The surface this binder covered on its target, an archaeal DUF192 domain-containing protein, was largely hydrophobic: one face of a helix, neighboring loops rich in leucine and methionine, and a tryptophan, with a few charged side chains among them.

Target sequence: MIEIQTEDKTVTAEVADNILKRALGLSFRTKGKMLFKFRRDTSAAIDMMLMRDSLYLYFMNSEKEVIHAENAEPWYKLPRRLLHRPDENYRYLLESFEELDIEEGEELEF

Starting minibinder, 87 residues: DEEEKEEFLEQLFDVIEENGLDMLKEFVKPSPKLKGKFSKKQVRKILKEALKEFKKVAKKVEPDNAFNAFKRILDRVLKKYLKKALQ

Predicted starting complex, target first:
Amino acid sequence: MIEIQTEDKTVTAEVADNILKRALGLSFRTKGKMLFKFRRDTSAAIDMMLMRDSLYLYFMNSEKEVIHAENAEPWYKLPRRLLHRPDENYRYLLESFEELDIEEGEELEF
Amino acid sequence: DEEEKEEFLEQLFDVIEENGLDMLKEFVKPSPKLKGKFSKKQVRKILKEALKEFKKVAKKVEPDNAFNAFKRILDRVLKKYLKKALQ
Repeated sequence: MIEIQTEDKTVTAEVADNILKRALGLSFRTKGKMLFKFRRDTSAAIDMMLMRDSLYLYFMNSEKEVIHAENAEPWYKLPRRLLHRPDENYRYLLESFEELDIEEGEELEF
Repeated sequence: DEEEKEEFLEQLFDVIEENGLDMLKEFVKPSPKLKGKFSKKQVRKILKEALKEFKKVAKKVEPDNAFNAFKRILDRVLKKYLKKALQ
């Protein structure tokens, strides 16, 4: 677990620091938050398949600035939104089952 | 590293087998037009087929991509069964 500072509050999240956590993320879970740290900027899409509920996704650039935030629905609703990708490359991703009131343009500390 | 990869794959298969059927439950329920498209037997078949296909490639895929590879296979198998159901 680590602490992430936002403009309004401190958020506690798991870090995807082993291969199983990186592969699964929050799949099969009903609660929690997970921070992904990539070694390089990536354009990887987020696959909502096998998520039990909606996720709030906060994509950040290498400066830890939130460049895109969205609420992604689980795959069983509509297949056209299975993959979620921001228009820009990103370096960090925070996934959360709860809304964190983090705005685009906000710079996080962690 | 080969031992770490095998342990990871074992854990991944266990998680998928433990949770996969429950996650596909919405396709089992007799439901409105969007969710209840498959029988319970078909959902089991879909999961079994996807796992069988995944086993063929799991050792060849980078570990960080393995679960995504499974999800791609599962999506393809689901679409196959959906096409048959809609005809």

All structures and binding effects here came from calculation rather than experiment.

The binder initially used helices 1 and 3. Its Phe8, Val15 and Phe67 covered the target stretch from Ile19 to Phe28, while its Met23, Phe70, Lys71 and Leu74 gathered around target Leu50. Each variant was built on, and compared with, the best design up to that point, called the parent.

## Variant 1: positions 26 and 75

Changing binder Glu26 to Phe and Asp75 to Ala was predicted to destabilize the complex severely. Phe26 settled against target Tyr76, which the glutamate had only grazed, but the short Ala75 nearly lost hold of target Met49. The salt bridge from binder Arg72 to target Asp47 also disappeared, along with some packing on target Leu50 and Trp75. These losses may have outweighed the aromatic contact.

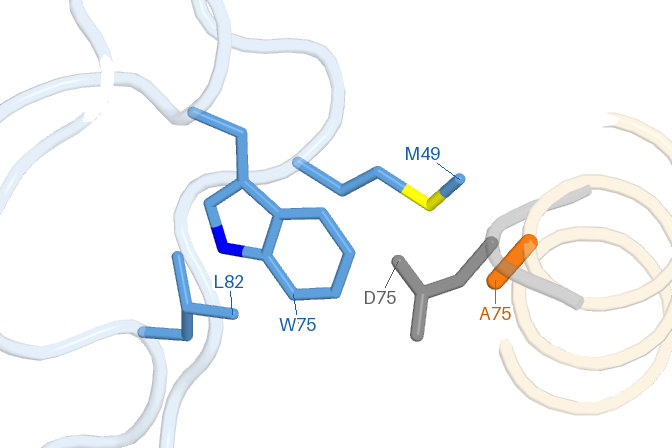
Binder Asp75 to Ala, with the old side chain gray, the new one orange, and target Met49, Trp75 and Leu82 blue. Dashes in these pictures mark polar contacts in a single prediction; the text follows the consensus of the predictions, so the two can differ.

## Variant 2: positions 23, 63 and 64

With binder Met23 to Arg, Pro63 to Met and Asp64 to Leu, computed binding went down sharply. Met23 had reached target Phe28, Leu50, Met51 and Arg52, whereas arginine kept only Phe28, perhaps because its charge suited this greasy site poorly. Met63 still touched target Ile19, and Leu64 traded a salt bridge with target Arg22 for packing, so the damage could have had several sources.

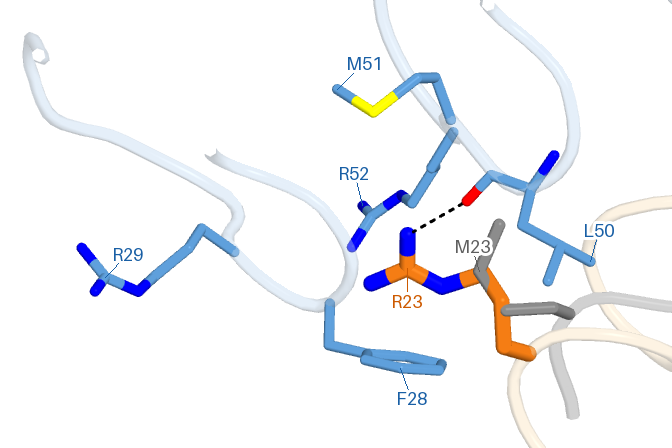
Binder Met23 to Arg among target Phe28, Leu50, Met51 and Arg52.

## Variant 3: positions 67, 70 and 71

Predicted affinity was far lower after binder Phe67 to Trp, Phe70 to Tyr and Lys71 to Tyr. All three original residues had touched target Leu50, and Lys71 had hydrogen-bonded to the backbone of target Asp47. The variant could not be placed reliably, so crowding by the larger rings was only a plausible explanation.

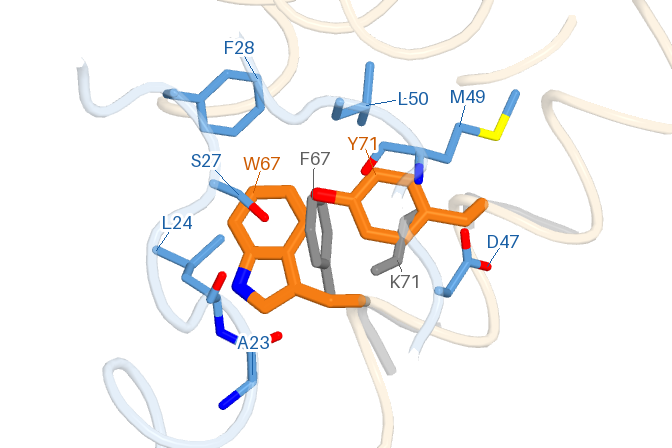
Binder Phe67 to Trp and Lys71 to Tyr, overlaid on the parent's pose near target Phe28, Asp47, Met49 and Leu50.

## Variant 4: positions 64 and 74

Asp64 to Tyr together with Leu74 to Met made the binder much less likely to bind, by the model. Tyrosine removed the charge that had paired with target Arg22, and methionine replaced a leucine lying against target Met49 and Leu50. No dependable bound structure emerged to show what either did instead.

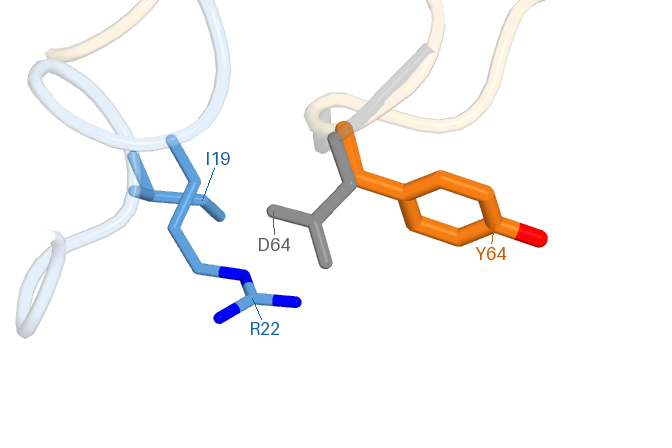
Binder Asp64 to Tyr beside target Ile19 and Arg22.

## Variant 5: positions 19, 64 and 71

Binder Asn19 to Arg, Asp64 to Trp and Lys71 to Met were predicted to diminish binding greatly. The old residues had met target Phe28, Arg22 and Asp47, respectively. Tryptophan and methionine could not supply the same polar interactions, which may have mattered, but the variant's position on the target was uncertain.

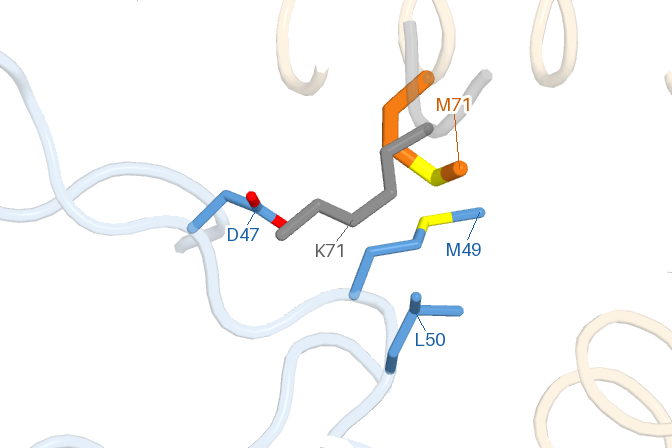
Binder Lys71 to Met near target Asp47, Met49 and Leu50.

## Variant 6: positions 8 and 11

Computed binding fell steeply with binder Phe8 to Val and Gln11 to Tyr. Phe8 had spanned target Ile19, Leu20 and Ala23, with Gln11 also resting on Leu20. Valine probably covered less of this hydrophobic helix face, though the modelled complex was too doubtful to yield new contacts.

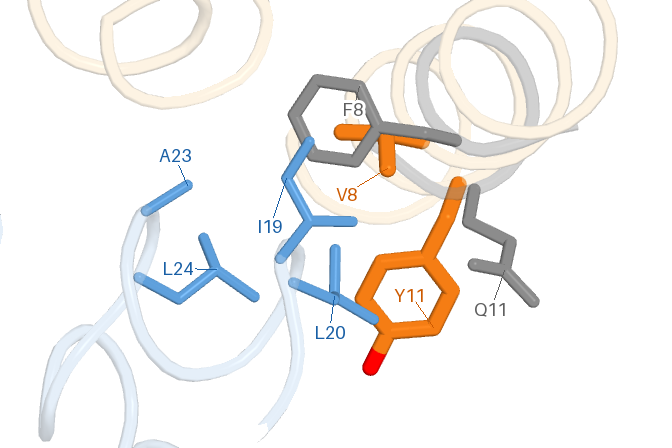
Binder Phe8 to Val and Gln11 to Tyr, overlaid on the parent's pose against target Ile19, Leu20, Ala23 and Leu24.

## Variant 7: positions 13, 31 and 75

Binder Phe13 to Ile, Ser31 to His and Asp75 to Arg were predicted to stabilize the complex, and this variant became the parent. Arg75 kept the contact with target Met49, reached target Trp75 and Leu82, and formed a salt bridge with target Asp47 as binder Arg72 lost its own. A long chain with a positive tip seemed well matched to this mixed surface. His31 added contact with target Tyr76, while position 13 had no consistent partner before or after. The three contributions were not separated.

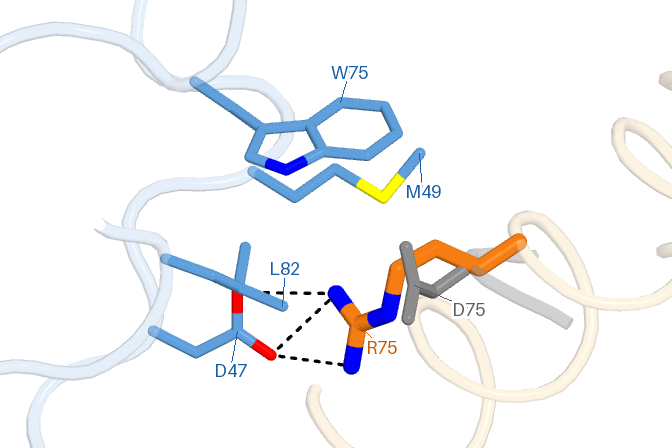
Binder Asp75 to Arg with target Asp47, Met49, Trp75 and Leu82.

## Variant 8: position 8

On its own, binder Phe8 to Val gave lower predicted affinity. Valine retained target Ile19 but no longer reached Leu20 or Ala23. Both side chains are hydrophobic, so the ring's breadth was the likely advantage.

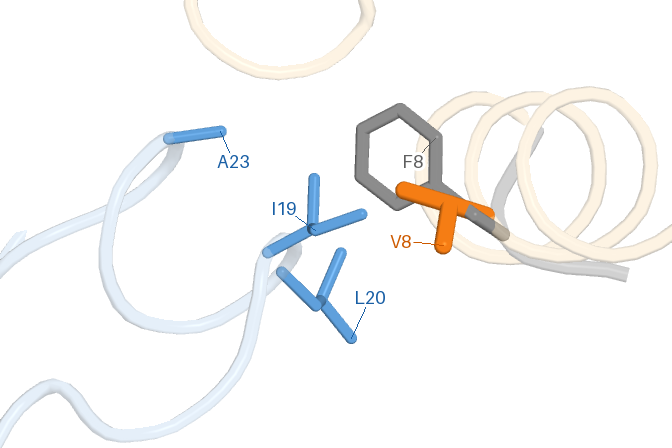
Binder Phe8 to Val facing target Ile19, Leu20 and Ala23.

## Variant 9: position 12

Binder Leu12 to Ile was predicted to destabilize the complex strongly. Isoleucine kept target Leu24 and added Leu20. Elsewhere, binder Phe8 lost target Ala23, binder Lys71 exchanged its backbone hydrogen bond for a salt bridge with target Asp47, and contacts with target Tyr76 increased. Such mixed changes did not explain so large a drop, although isoleucine's branching next to the backbone might have shifted the helix.

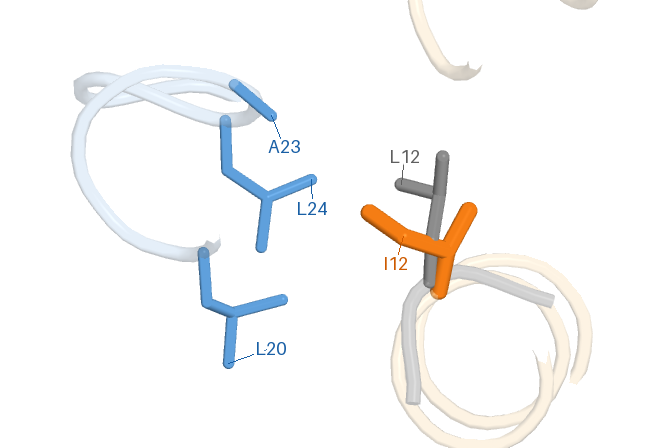
Binder Leu12 to Ile beside target Leu20, Ala23 and Leu24.

## Variant 10: position 30

Computed binding went up with binder Pro30 to Lys, which was carried forward. Both residues touched target Tyr76, and the gains lay nearby: binder Glu26 formed a salt bridge with target Arg52, and binder Phe27 and Leu34 reached target Leu50 and Trp75, respectively. Binder Leu74 lost target Leu50. Proline lacks the amide hydrogen that helices use, so replacing it may have let the end of helix 1 settle more favorably.

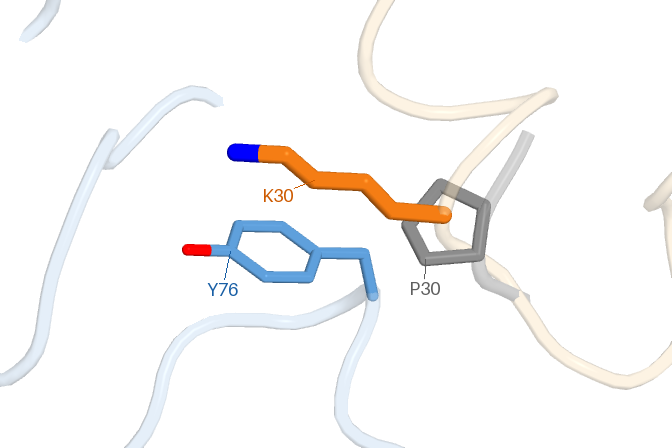
Binder Pro30 to Lys next to target Tyr76.

## Variant 11: positions 15, 31 and 33

A binder carrying Val15 to Leu, His31 to Gly and Lys33 to Met was less likely to bind, by the model. Leu15 met target Leu20 instead of Leu24 and Phe28. His31 had by now nestled among target Trp75, Tyr76 and Leu78, whereas glycine only brushed Tyr76. Closer contact between Met33 and target Leu78 apparently did not compensate.

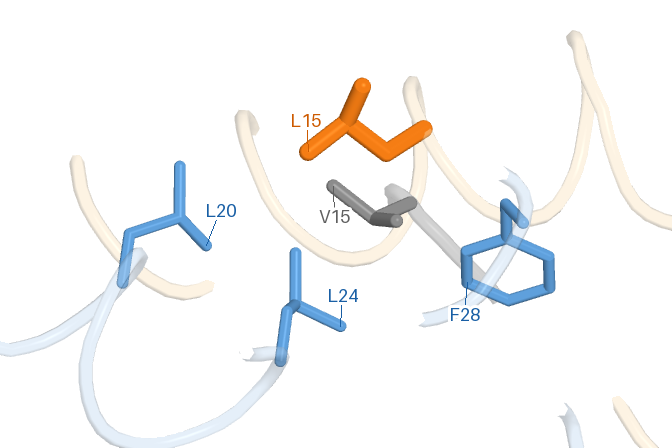
Binder Val15 to Leu near target Leu20, Leu24 and Phe28.

## Variant 12: position 12

Binder Leu12 to Tyr left predicted affinity much lower. Leucine had sat against target Leu20 and Leu24 in the parent, and the tyrosine variant found no trustworthy placement. Together with the isoleucine result, this suggested a site sensitive to shape as well as size.

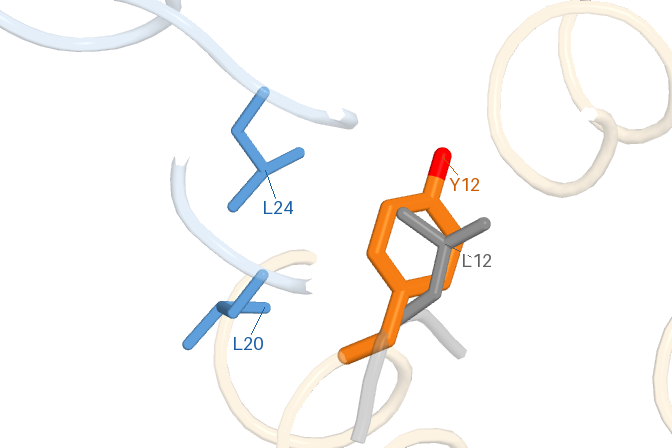
Binder Leu12 to Tyr with target Leu20 and Leu24.

## Variant 13: position 64

Binder Asp64 to Gly was predicted to diminish binding. The salt bridge to target Arg22 vanished, and glycine made no lasting contact in its place. Lost charge pairing would fit all the replacements tried here, though glycine could also have loosened helix 3.

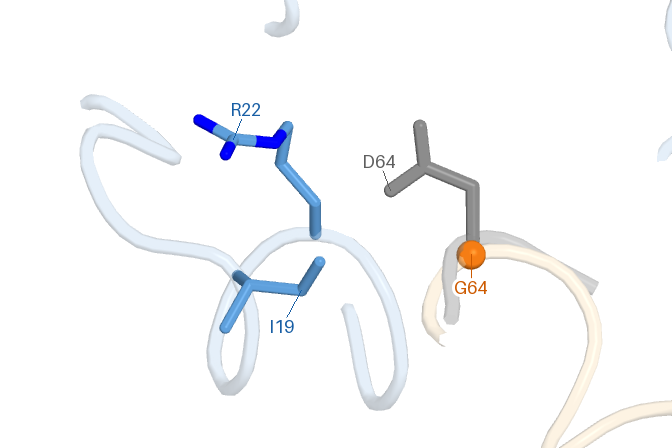
Binder Asp64 to Gly opposite target Ile19 and Arg22.

## Variant 14: positions 26 and 27

Binder Glu26 to Phe and Phe27 to Ile were predicted to boost binding, and both entered the parent. Position 26 gave up its salt bridge to target Arg52 and laid a ring against Arg52 and Tyr76, both good partners for an aromatic face. The smaller Ile27 kept only target Trp75, possibly making room for that ring, while binder Met23 and Lys71 regained target Met51 and Leu50. Phe26 had also appeared in variant 1, so that loss probably reflected Ala75 or the different neighbors.

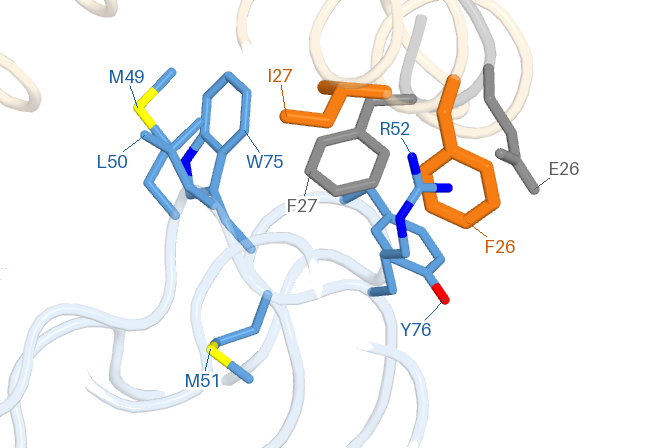
Binder Glu26 to Phe and Phe27 to Ile near target Leu50, Arg52, Trp75 and Tyr76.

## Variant 15: positions 26 and 67

After binder Phe26 to Tyr and Phe67 to Arg, computed binding dropped a long way. Tyr26 preserved the ring's contacts and added a hydrogen bond to target Tyr76. Arg67 found a salt bridge with target Glu95 but abandoned target Leu24, Ser27, Phe28 and Leu50. That lost packing was the likelier cause, although neither substitution was tested alone.

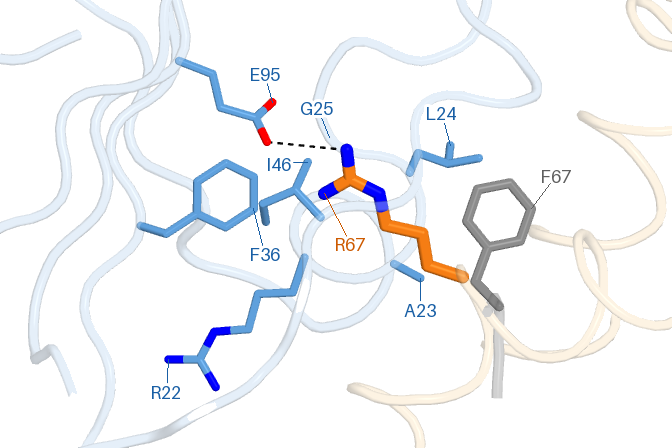
Binder Phe67 to Arg with target Ala23, Leu24 and Glu95.

## Variant 16: position 74

Predicted affinity was essentially unchanged by binder Leu74 to Met, so the parent kept its leucine. Either side chain lay against target Met49, as one might expect from similarly sized hydrophobic residues. This pointed toward Tyr64 as the trouble in variant 4, albeit on a different parent.

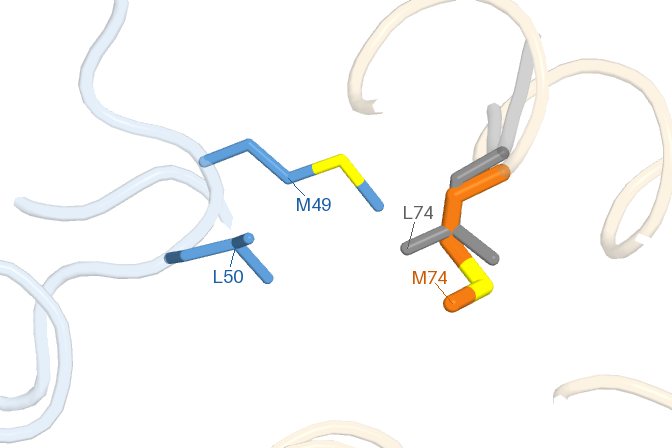
Binder Leu74 to Met beside target Met49 and Leu50.

## Variant 17: positions 19, 31 and 75

Binder Asn19 to Leu, His31 to Leu and Arg75 to Met were predicted to destabilize the complex badly. Asn19 had touched target Phe28, His31 had lain by target Trp75 and Tyr76, and Arg75 had paired with target Asp47. Methionine could not keep that salt bridge, but without a credible bound arrangement the cause remained open.

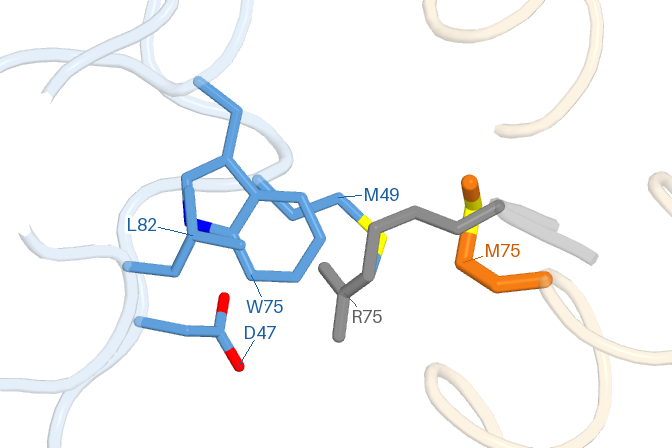
Binder Arg75 to Met among target Asp47, Met49, Trp75 and Leu82.

## Variant 18: positions 71 and 75

Computed binding went down with binder Lys71 to Met and Arg75 to Leu. Most packing survived, apart from contact with target Leu82, but both the hydrogen bond and the salt bridge to target Asp47 were gone. The charged tips therefore seemed to offer something that hydrophobic bulk did not replace.

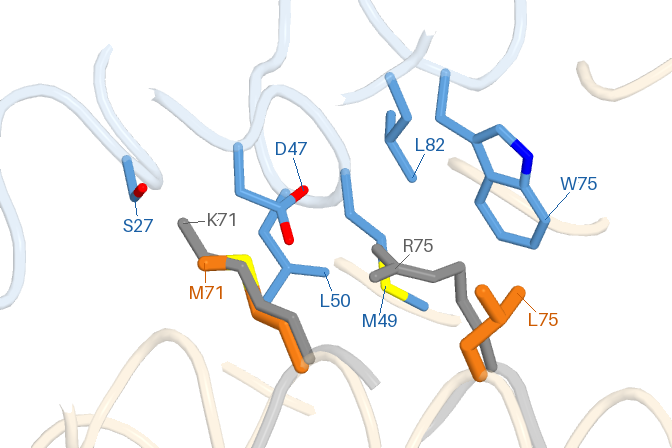
Binder Lys71 to Met and Arg75 to Leu near target Asp47, Met49, Leu50, Trp75 and Leu82.

## The resulting design

The best design overall was variant 14, with far higher predicted affinity than the start and a confidently modelled interface. It carried Phe13 to Ile, Glu26 to Phe, Phe27 to Ile, Pro30 to Lys, Ser31 to His and Asp75 to Arg.

Final sequence: DEEEKEEFLEQLIDVIEENGLDMLKFIVKKHPKLKGKFSKKQVRKILKEALKEFKKVAKKVEPDNAFNAFKRILRRVLKKYLKKALQ

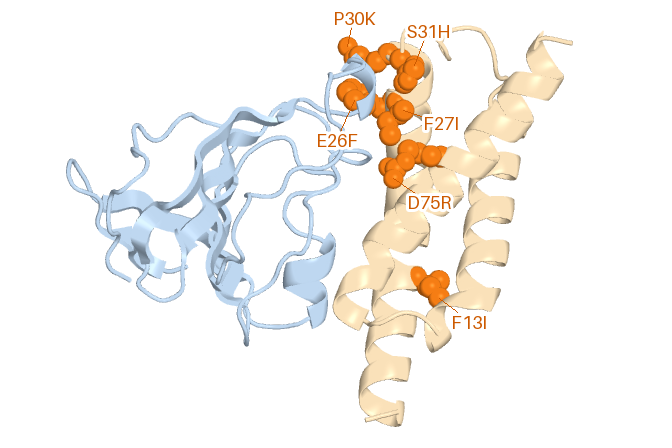
The whole final complex, with the target pale blue, the binder pale orange and the side chains that differ from the start as orange spheres.

The predictions favored closely fitted hydrophobic residues over the target's Ile19 to Phe28 stretch and Leu50: broad phenylalanine rings at binder positions 8 and 67, leucine at 12, valine at 15 and methionine at 23. Of these, only positions 8 and 12 were tested singly. Binder position 74 accepted leucine or methionine. Around target Arg52, Trp75 and Tyr76, the preferred binder had phenylalanine at 26 beside a smaller isoleucine at 27, lysine rather than proline at 30, and histidine at 31.

The predictions also favored long, positive side chains at binder 71 and 75, able to cover target Met49 while engaging Asp47. Aspartate remained the choice at binder 64, although in the final model it touched target Ile19 and no longer bridged to Arg22. The changes to avoid, by the model, were shrinking or reshaping the hydrophobic anchors, putting arginine at binder 23 or 67, and replacing the partners of target Asp47 with purely greasy side chains.